Interviewer: The target is a bacterial DUF4160 domain-containing protein: MPTILRKDGFRVIIYFDDHLPSHVHVLNADSEVKISLGDDSTPPEMIEYRGKRSVAIWALELVTSHQRKLLEA

The starting design is a 79-residue minibinder: SAAGRALRRMKREAGLSDPEFLNVVFRYKKLHAPRSEREVGQVAARYRNLFRTIFKRNGKTDGEAEARFQQLIRIARAN

Where do they meet?

Designer: The binder's second helix lies across a target strand, Glu45 to Tyr49, and a target helix bearing Arg53, Ile57, Leu60, Glu61 and Thr64. Its third helix reaches target Pro43 and Glu45. All structures and outcomes here come from computation, not experiment.

Interviewer: What does the first trial, R27K, do?

Designer: Binder Arg27 hydrogen-bonds to the backbone of target Pro44. With lysine, the design is far less likely to bind, by the model, and has no reliable placement. Lysine keeps the charge with less reach, but whether that matters is unclear.

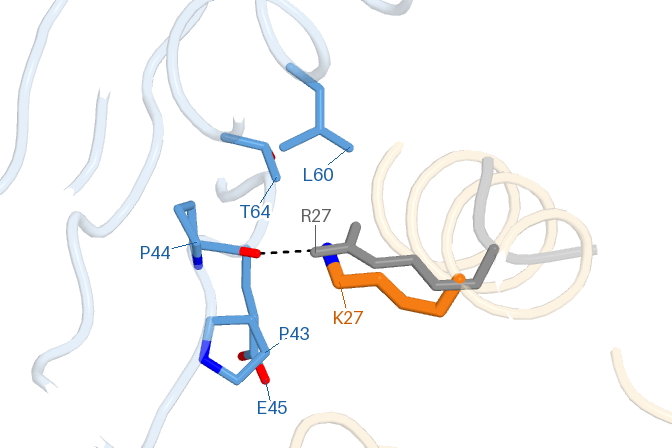
R27K near target Pro44 and Glu45, with the old side chain gray, the new one orange and target residues blue. Here and below, any dashes link polar atoms that lie close in one sampled model; only those that persist from model to model count as bonds in the text.

Interviewer: And K29L?

Designer: Binder Lys29 only grazes target Ile57. The modelled interaction gets much weaker, with no dependable pose. So marginal a contact does not explain the drop.

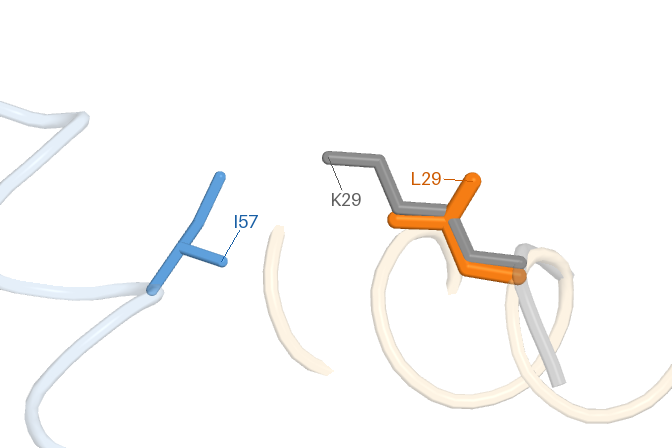
K29L beside target Ile57.

Interviewer: What about R27K, R46M and I54Q together?

Designer: Besides Arg27's backbone bond, binder Arg46 and Ile54 brush target Pro43 and Glu45, respectively. Predicted binding is far weaker, and the placement uncertain. R27K alone does similar harm, so the other two cannot be judged.

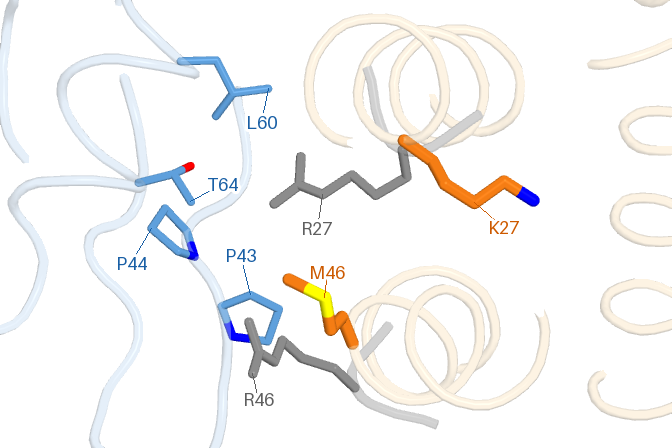
R27K and R46M overlaid on the earlier pose, near target Pro43 and Pro44.

Interviewer: What happens with A78S?

Designer: Ala78 sits in a loop at the binder's end, without lasting target contact. The modelled interaction gets much stronger, making this the running best. Serine makes no lasting contact either, so the interface offers no explanation.

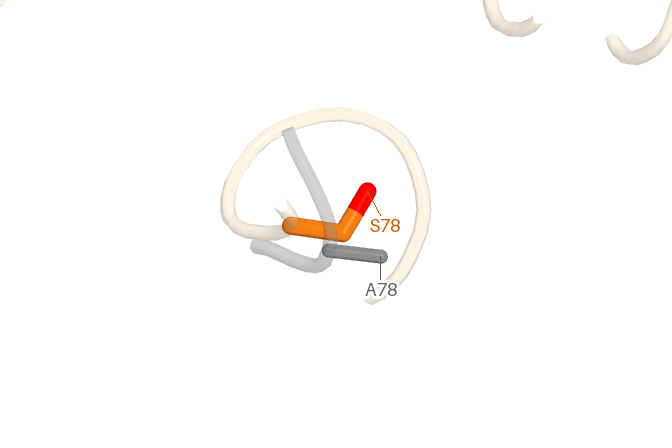
A78S, with no target residue close enough to draw.

Interviewer: How does N23Q fare on that design?

Designer: Binder Asn23 rests against target Met46 and hydrogen-bonds to its backbone. Binding becomes far less likely, by the model, and no clear pose emerges. Glutamine's extra methylene may push the amide out of register with the strand.

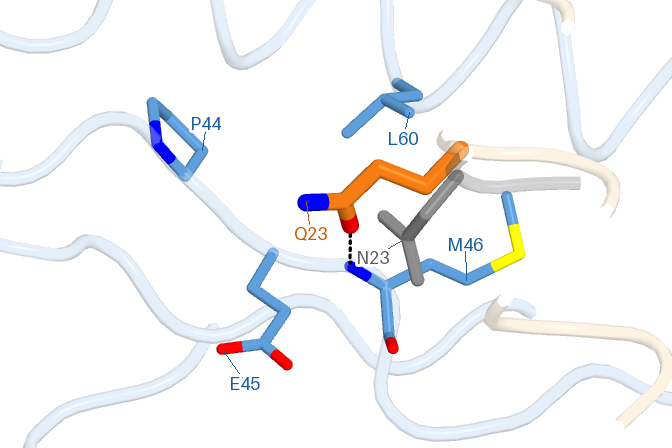
N23Q near target Glu45 and Met46.

Interviewer: And K30R?

Designer: Binder Lys30 forms a salt bridge with target Glu61. The modelled interaction weakens sharply, leaving the pose unresolved. Arginine is also positive, so its bulkier, flat tip may be the difficulty.

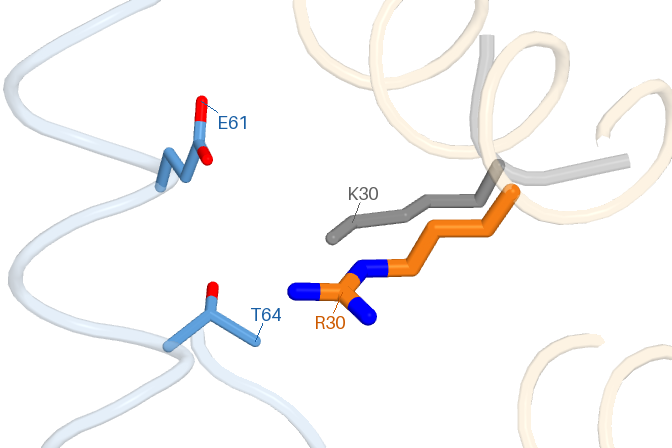
K30R beside target Glu61 and Thr64.

Interviewer: What does F26H do?

Designer: Binder Phe26 lies against target Leu60, Glu61 and Thr64. The modelled interaction gets stronger, and the substitution is kept. Histidine holds those contacts and adds a hydrogen bond to Glu61, so a polar ring may suit this partly polar patch. Elsewhere, binder Asp18 gains contact with target Tyr49, while binder Pro19 loses target Ile47.

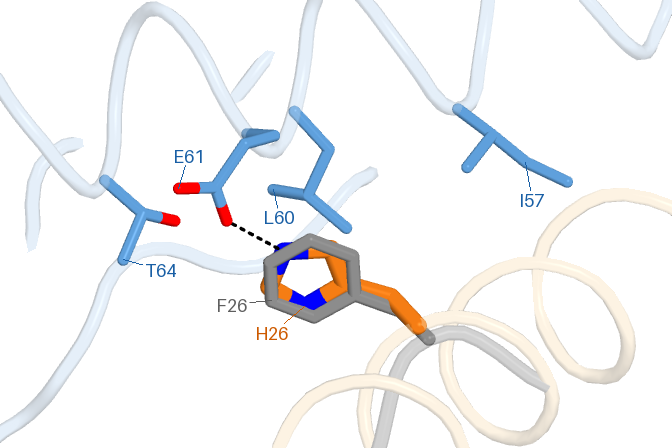
F26H among target Ile57, Leu60, Glu61 and Thr64.

Interviewer: How about L22R, R46H and Y47F?

Designer: Binder Leu22 nestles among target Met46, Tyr49, Arg53 and Ile57. Binder Arg46 and Tyr47 touch target Pro43, and Arg46 hydrogen-bonds to target Gln67. The model finds this variant far less likely to bind and cannot place it reliably. A positive charge in a largely hydrophobic pocket beside Arg53 is a plausible cause, though no substitution is isolated.

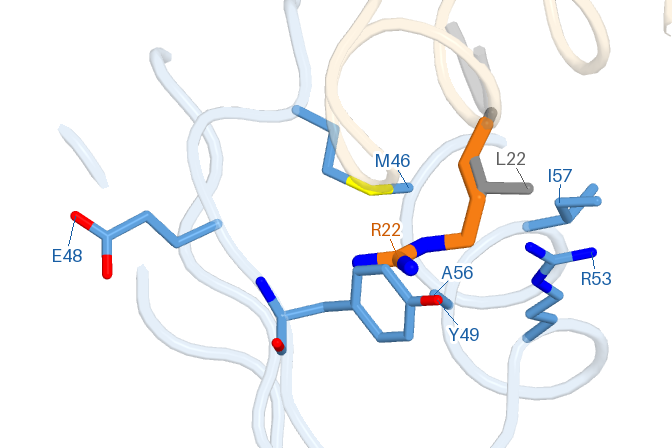
L22R overlaid on the earlier pose, among target Met46, Tyr49, Arg53 and Ile57.

Interviewer: And D18A, L22Y and N23D?

Designer: Binder Asp18 touches target Tyr49 and pairs with target Arg53, while Leu22 fills the pocket and Asn23 bonds to the strand. The computed interaction is much weaker, with no settled pose. A lost salt bridge, a crowded pocket or a new negative charge near target Glu45 could each contribute.

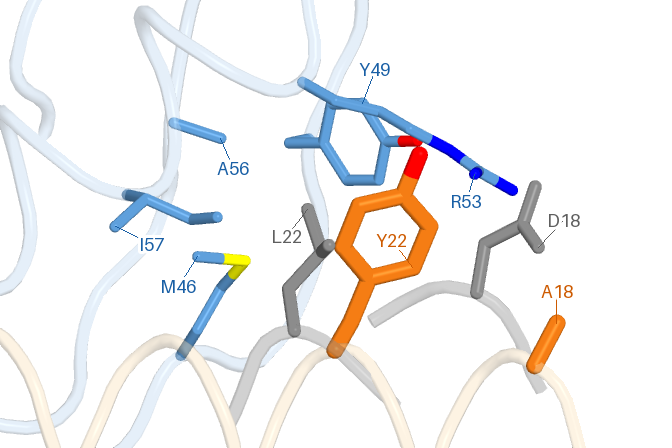
L22Y and D18A overlaid on the earlier pose, near target Met46, Tyr49 and Arg53.

Interviewer: What comes of Y47W?

Designer: Binder Tyr47 leans on target Pro43. The modelled interaction gets far weaker. Tryptophan still reaches Pro43, but binder Arg46 loses it, and binder Val25 and Lys29 come away from target Ile57. The larger ring probably shifts how both helices sit.

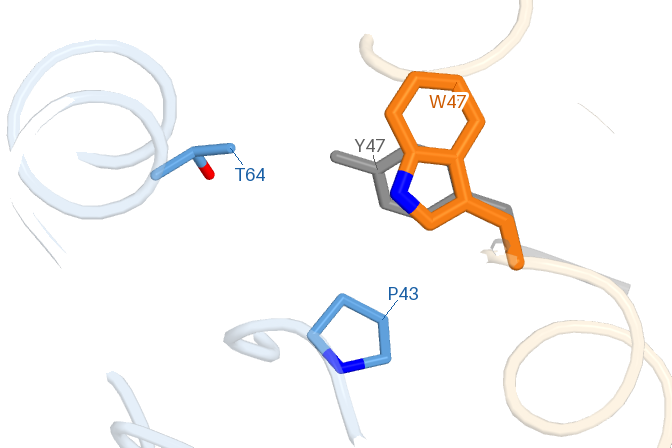
Y47W near target Pro43 and Thr64.

Interviewer: What about R27M, K29L and F55M?

Designer: Binder Arg27 bonds to the backbone of target Pro44, binder Lys29 rests on target Ile57, and binder Phe55 has no stable target contact. This design is more likely to bind, by the model, and all three join the running best. Neither methionine holds a target contact and Leu29 only skims Ile57, but binder Pro19 and Asn23 gain contact with target Ile47 and Glu45, respectively. The helix may settle better against the strand, though no single substitution can take credit. Arg27's bond is evidently dispensable here, and K29L, harmful alone earlier, is tolerated in this setting.

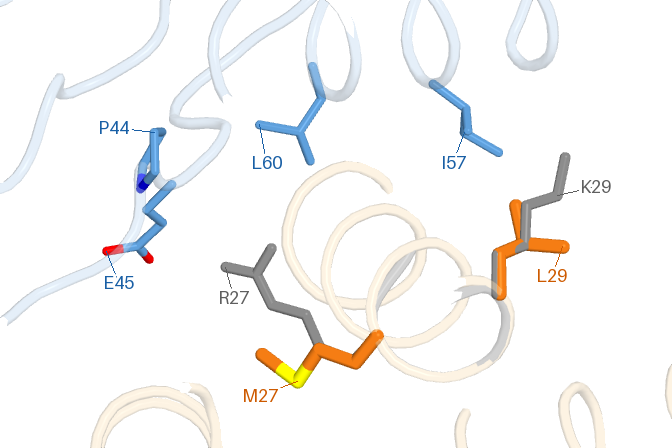
R27M and K29L near target Pro44 and Ile57.

Interviewer: And L50G?

Designer: Binder Leu50 covers target Pro43 and Glu45. The modelled interaction gets weaker, so leucine stays. Glycine loses both contacts, and its flexibility may also loosen the third helix.

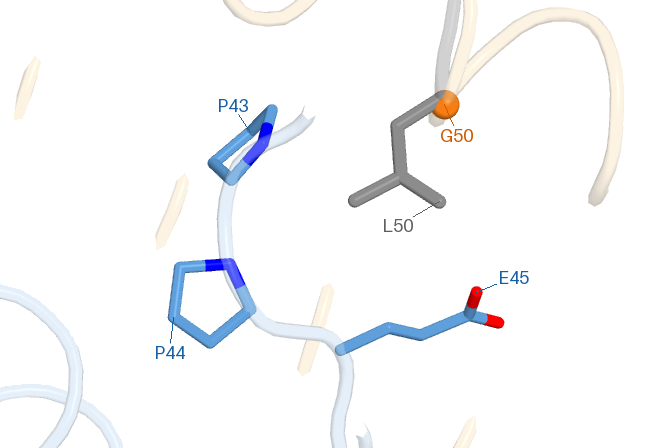
L50G beside target Pro43, Pro44 and Glu45.

Interviewer: What does Q71E do?

Designer: Gln71, in the binder's fourth helix, has no regular target partner. Predicted binding is about the same, and the substitution is not kept. Glutamate finds no partner either, which probably explains why the charge matters little.

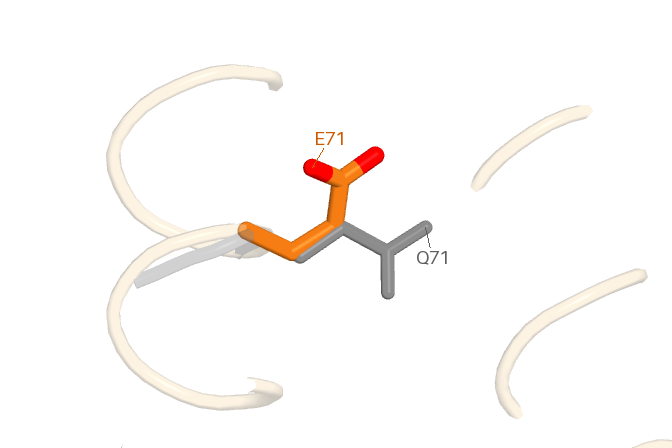
Q71E, with no target residue close enough to draw.

Interviewer: What happens on going back with H26F?

Designer: Binder His26 contacts target Leu60, Glu61 and Thr64, hydrogen-bonding to Glu61. The modelled interaction hardly changes, and histidine stays. Phenylalanine gives up the bond but adds target Ile57, while binder Asn23 loses target Glu45. Extra packing may offset the losses, so histidine's earlier advantage seems to depend on the surrounding sequence.

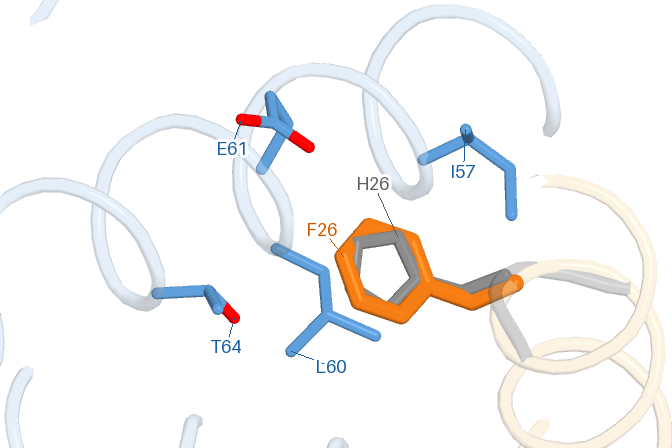
H26F among target Ile57, Leu60, Glu61 and Thr64.

Interviewer: How does D18N fare?

Designer: Binder Asp18 meets target Tyr49 and forms a salt bridge with target Arg53. The variant is about as likely to bind, by the model, and is not carried forward. Asparagine retains only the Tyr49 contact, suggesting that the bridge adds little.

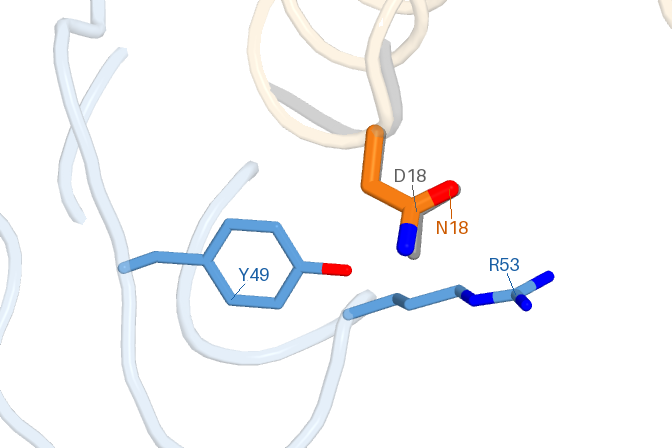
D18N beside target Tyr49 and Arg53.

Interviewer: And N23Q on the present running best?

Designer: Binder Asn23 now touches target Glu45 as well as Met46, still bonding to the latter's backbone. Again the modelled interaction gets far weaker, without a trustworthy pose. The same result in two backgrounds supports the idea that side-chain length matters here, since a backbone partner has little freedom to adjust.

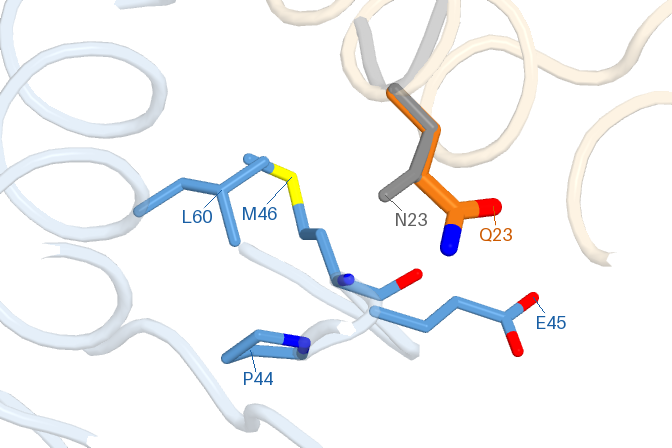
N23Q overlaid on the earlier pose, near target Glu45 and Met46.

Interviewer: What about K30E, R46K and R57E?

Designer: Binder Lys30 and Arg57 form salt bridges with target Glu61 and Glu45, respectively, and binder Arg46 contacts target Pro43 and Gln67. By the model, binding is much less likely, and the placement is uncertain. Both charge reversals would set acid against acid, so repulsion is a likely cause, although the three effects cannot be separated.

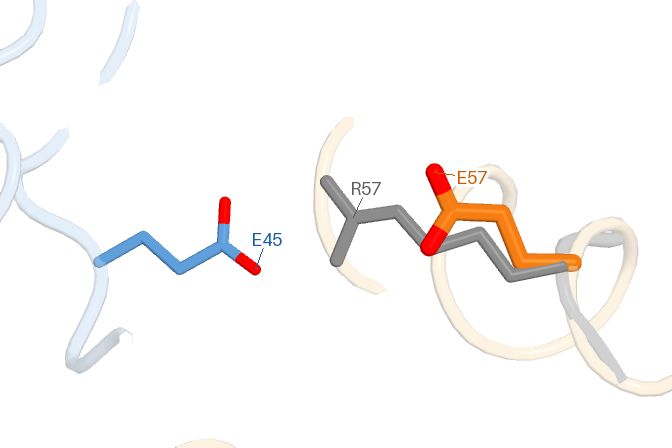
R57E overlaid on the earlier pose, beside target Glu45.

Interviewer: What does P19H do?

Designer: Binder Pro19 sits on target Ile47, Glu48 and Tyr49. The modelled interaction holds roughly level, so proline stays. Histidine touches target Met46, Ile47 and Tyr49 and hydrogen-bonds to the Ile47 backbone. However, binder Asp18 loses target Tyr49 and binder Asn23 loses target Glu45, which may cancel the gain.

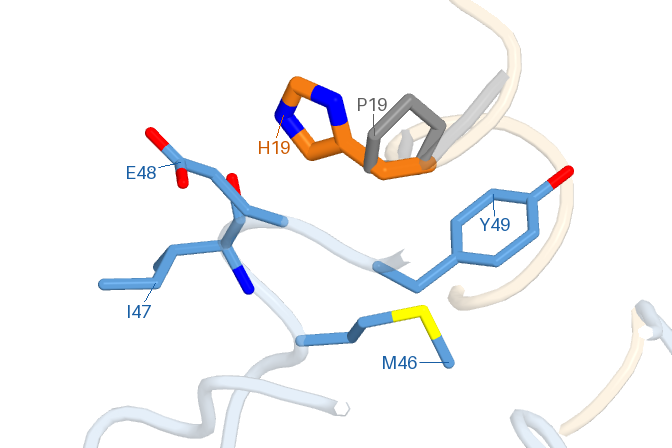
P19H along target Met46, Ile47, Glu48 and Tyr49.

Interviewer: Which design is best overall?

Designer: The one carrying F26H, R27M, K29L, F55M and A78S. It has a confidently predicted interface and is far more likely to bind than the start, by the model. Its sequence is: SAAGRALRRMKREAGLSDPEFLNVVHMYLKLHAPRSEREVGQVAARYRNLFRTIMKRNGKTDGEAEARFQQLIRIARSN

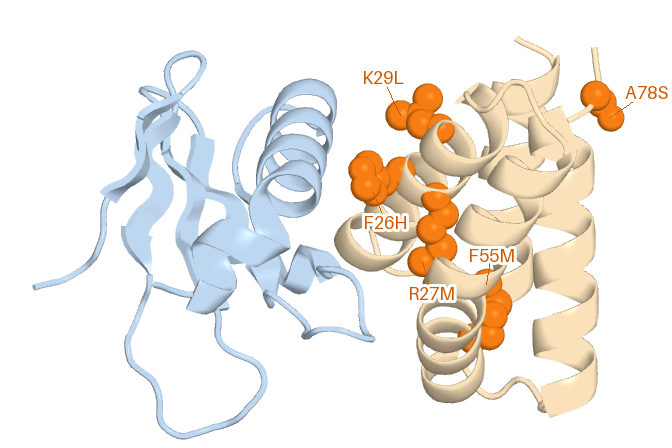
The final complex, with the target pale blue, the binder pale orange and side chains that differ from the start as orange spheres.

Interviewer: So what does this target want from a binder?

Designer: On the binder's second helix, the predictions favor asparagine at 23 for the backbone of target Met46, lysine at 30 for target Glu61, and a histidine or phenylalanine ring at 26 against the target helix. Binder Leu22 fills the pocket between target strand and helix, with Val25 alongside, though Leu22 is only ever replaced in combinations and Val25 never is. On the third helix, they favor binder Tyr47 and Leu50 over target Pro43 and, less certainly, arginines at 46 and 57 for target Gln67 and Glu45.

Binder positions 18, 19 and 71 tolerate the substitutions tried, while serine at 78 and the trio of Met27, Leu29 and Met55 help without firm contacts of their own. The predictions argue against glutamine at 23, lysine at 27, arginine at 30, tryptophan at 47 and glycine at 50, and probably against charge or bulk at 22 and acids facing the target's glutamates. At this site, even a substitution that preserves a side chain's chemistry can lose the modelled fit.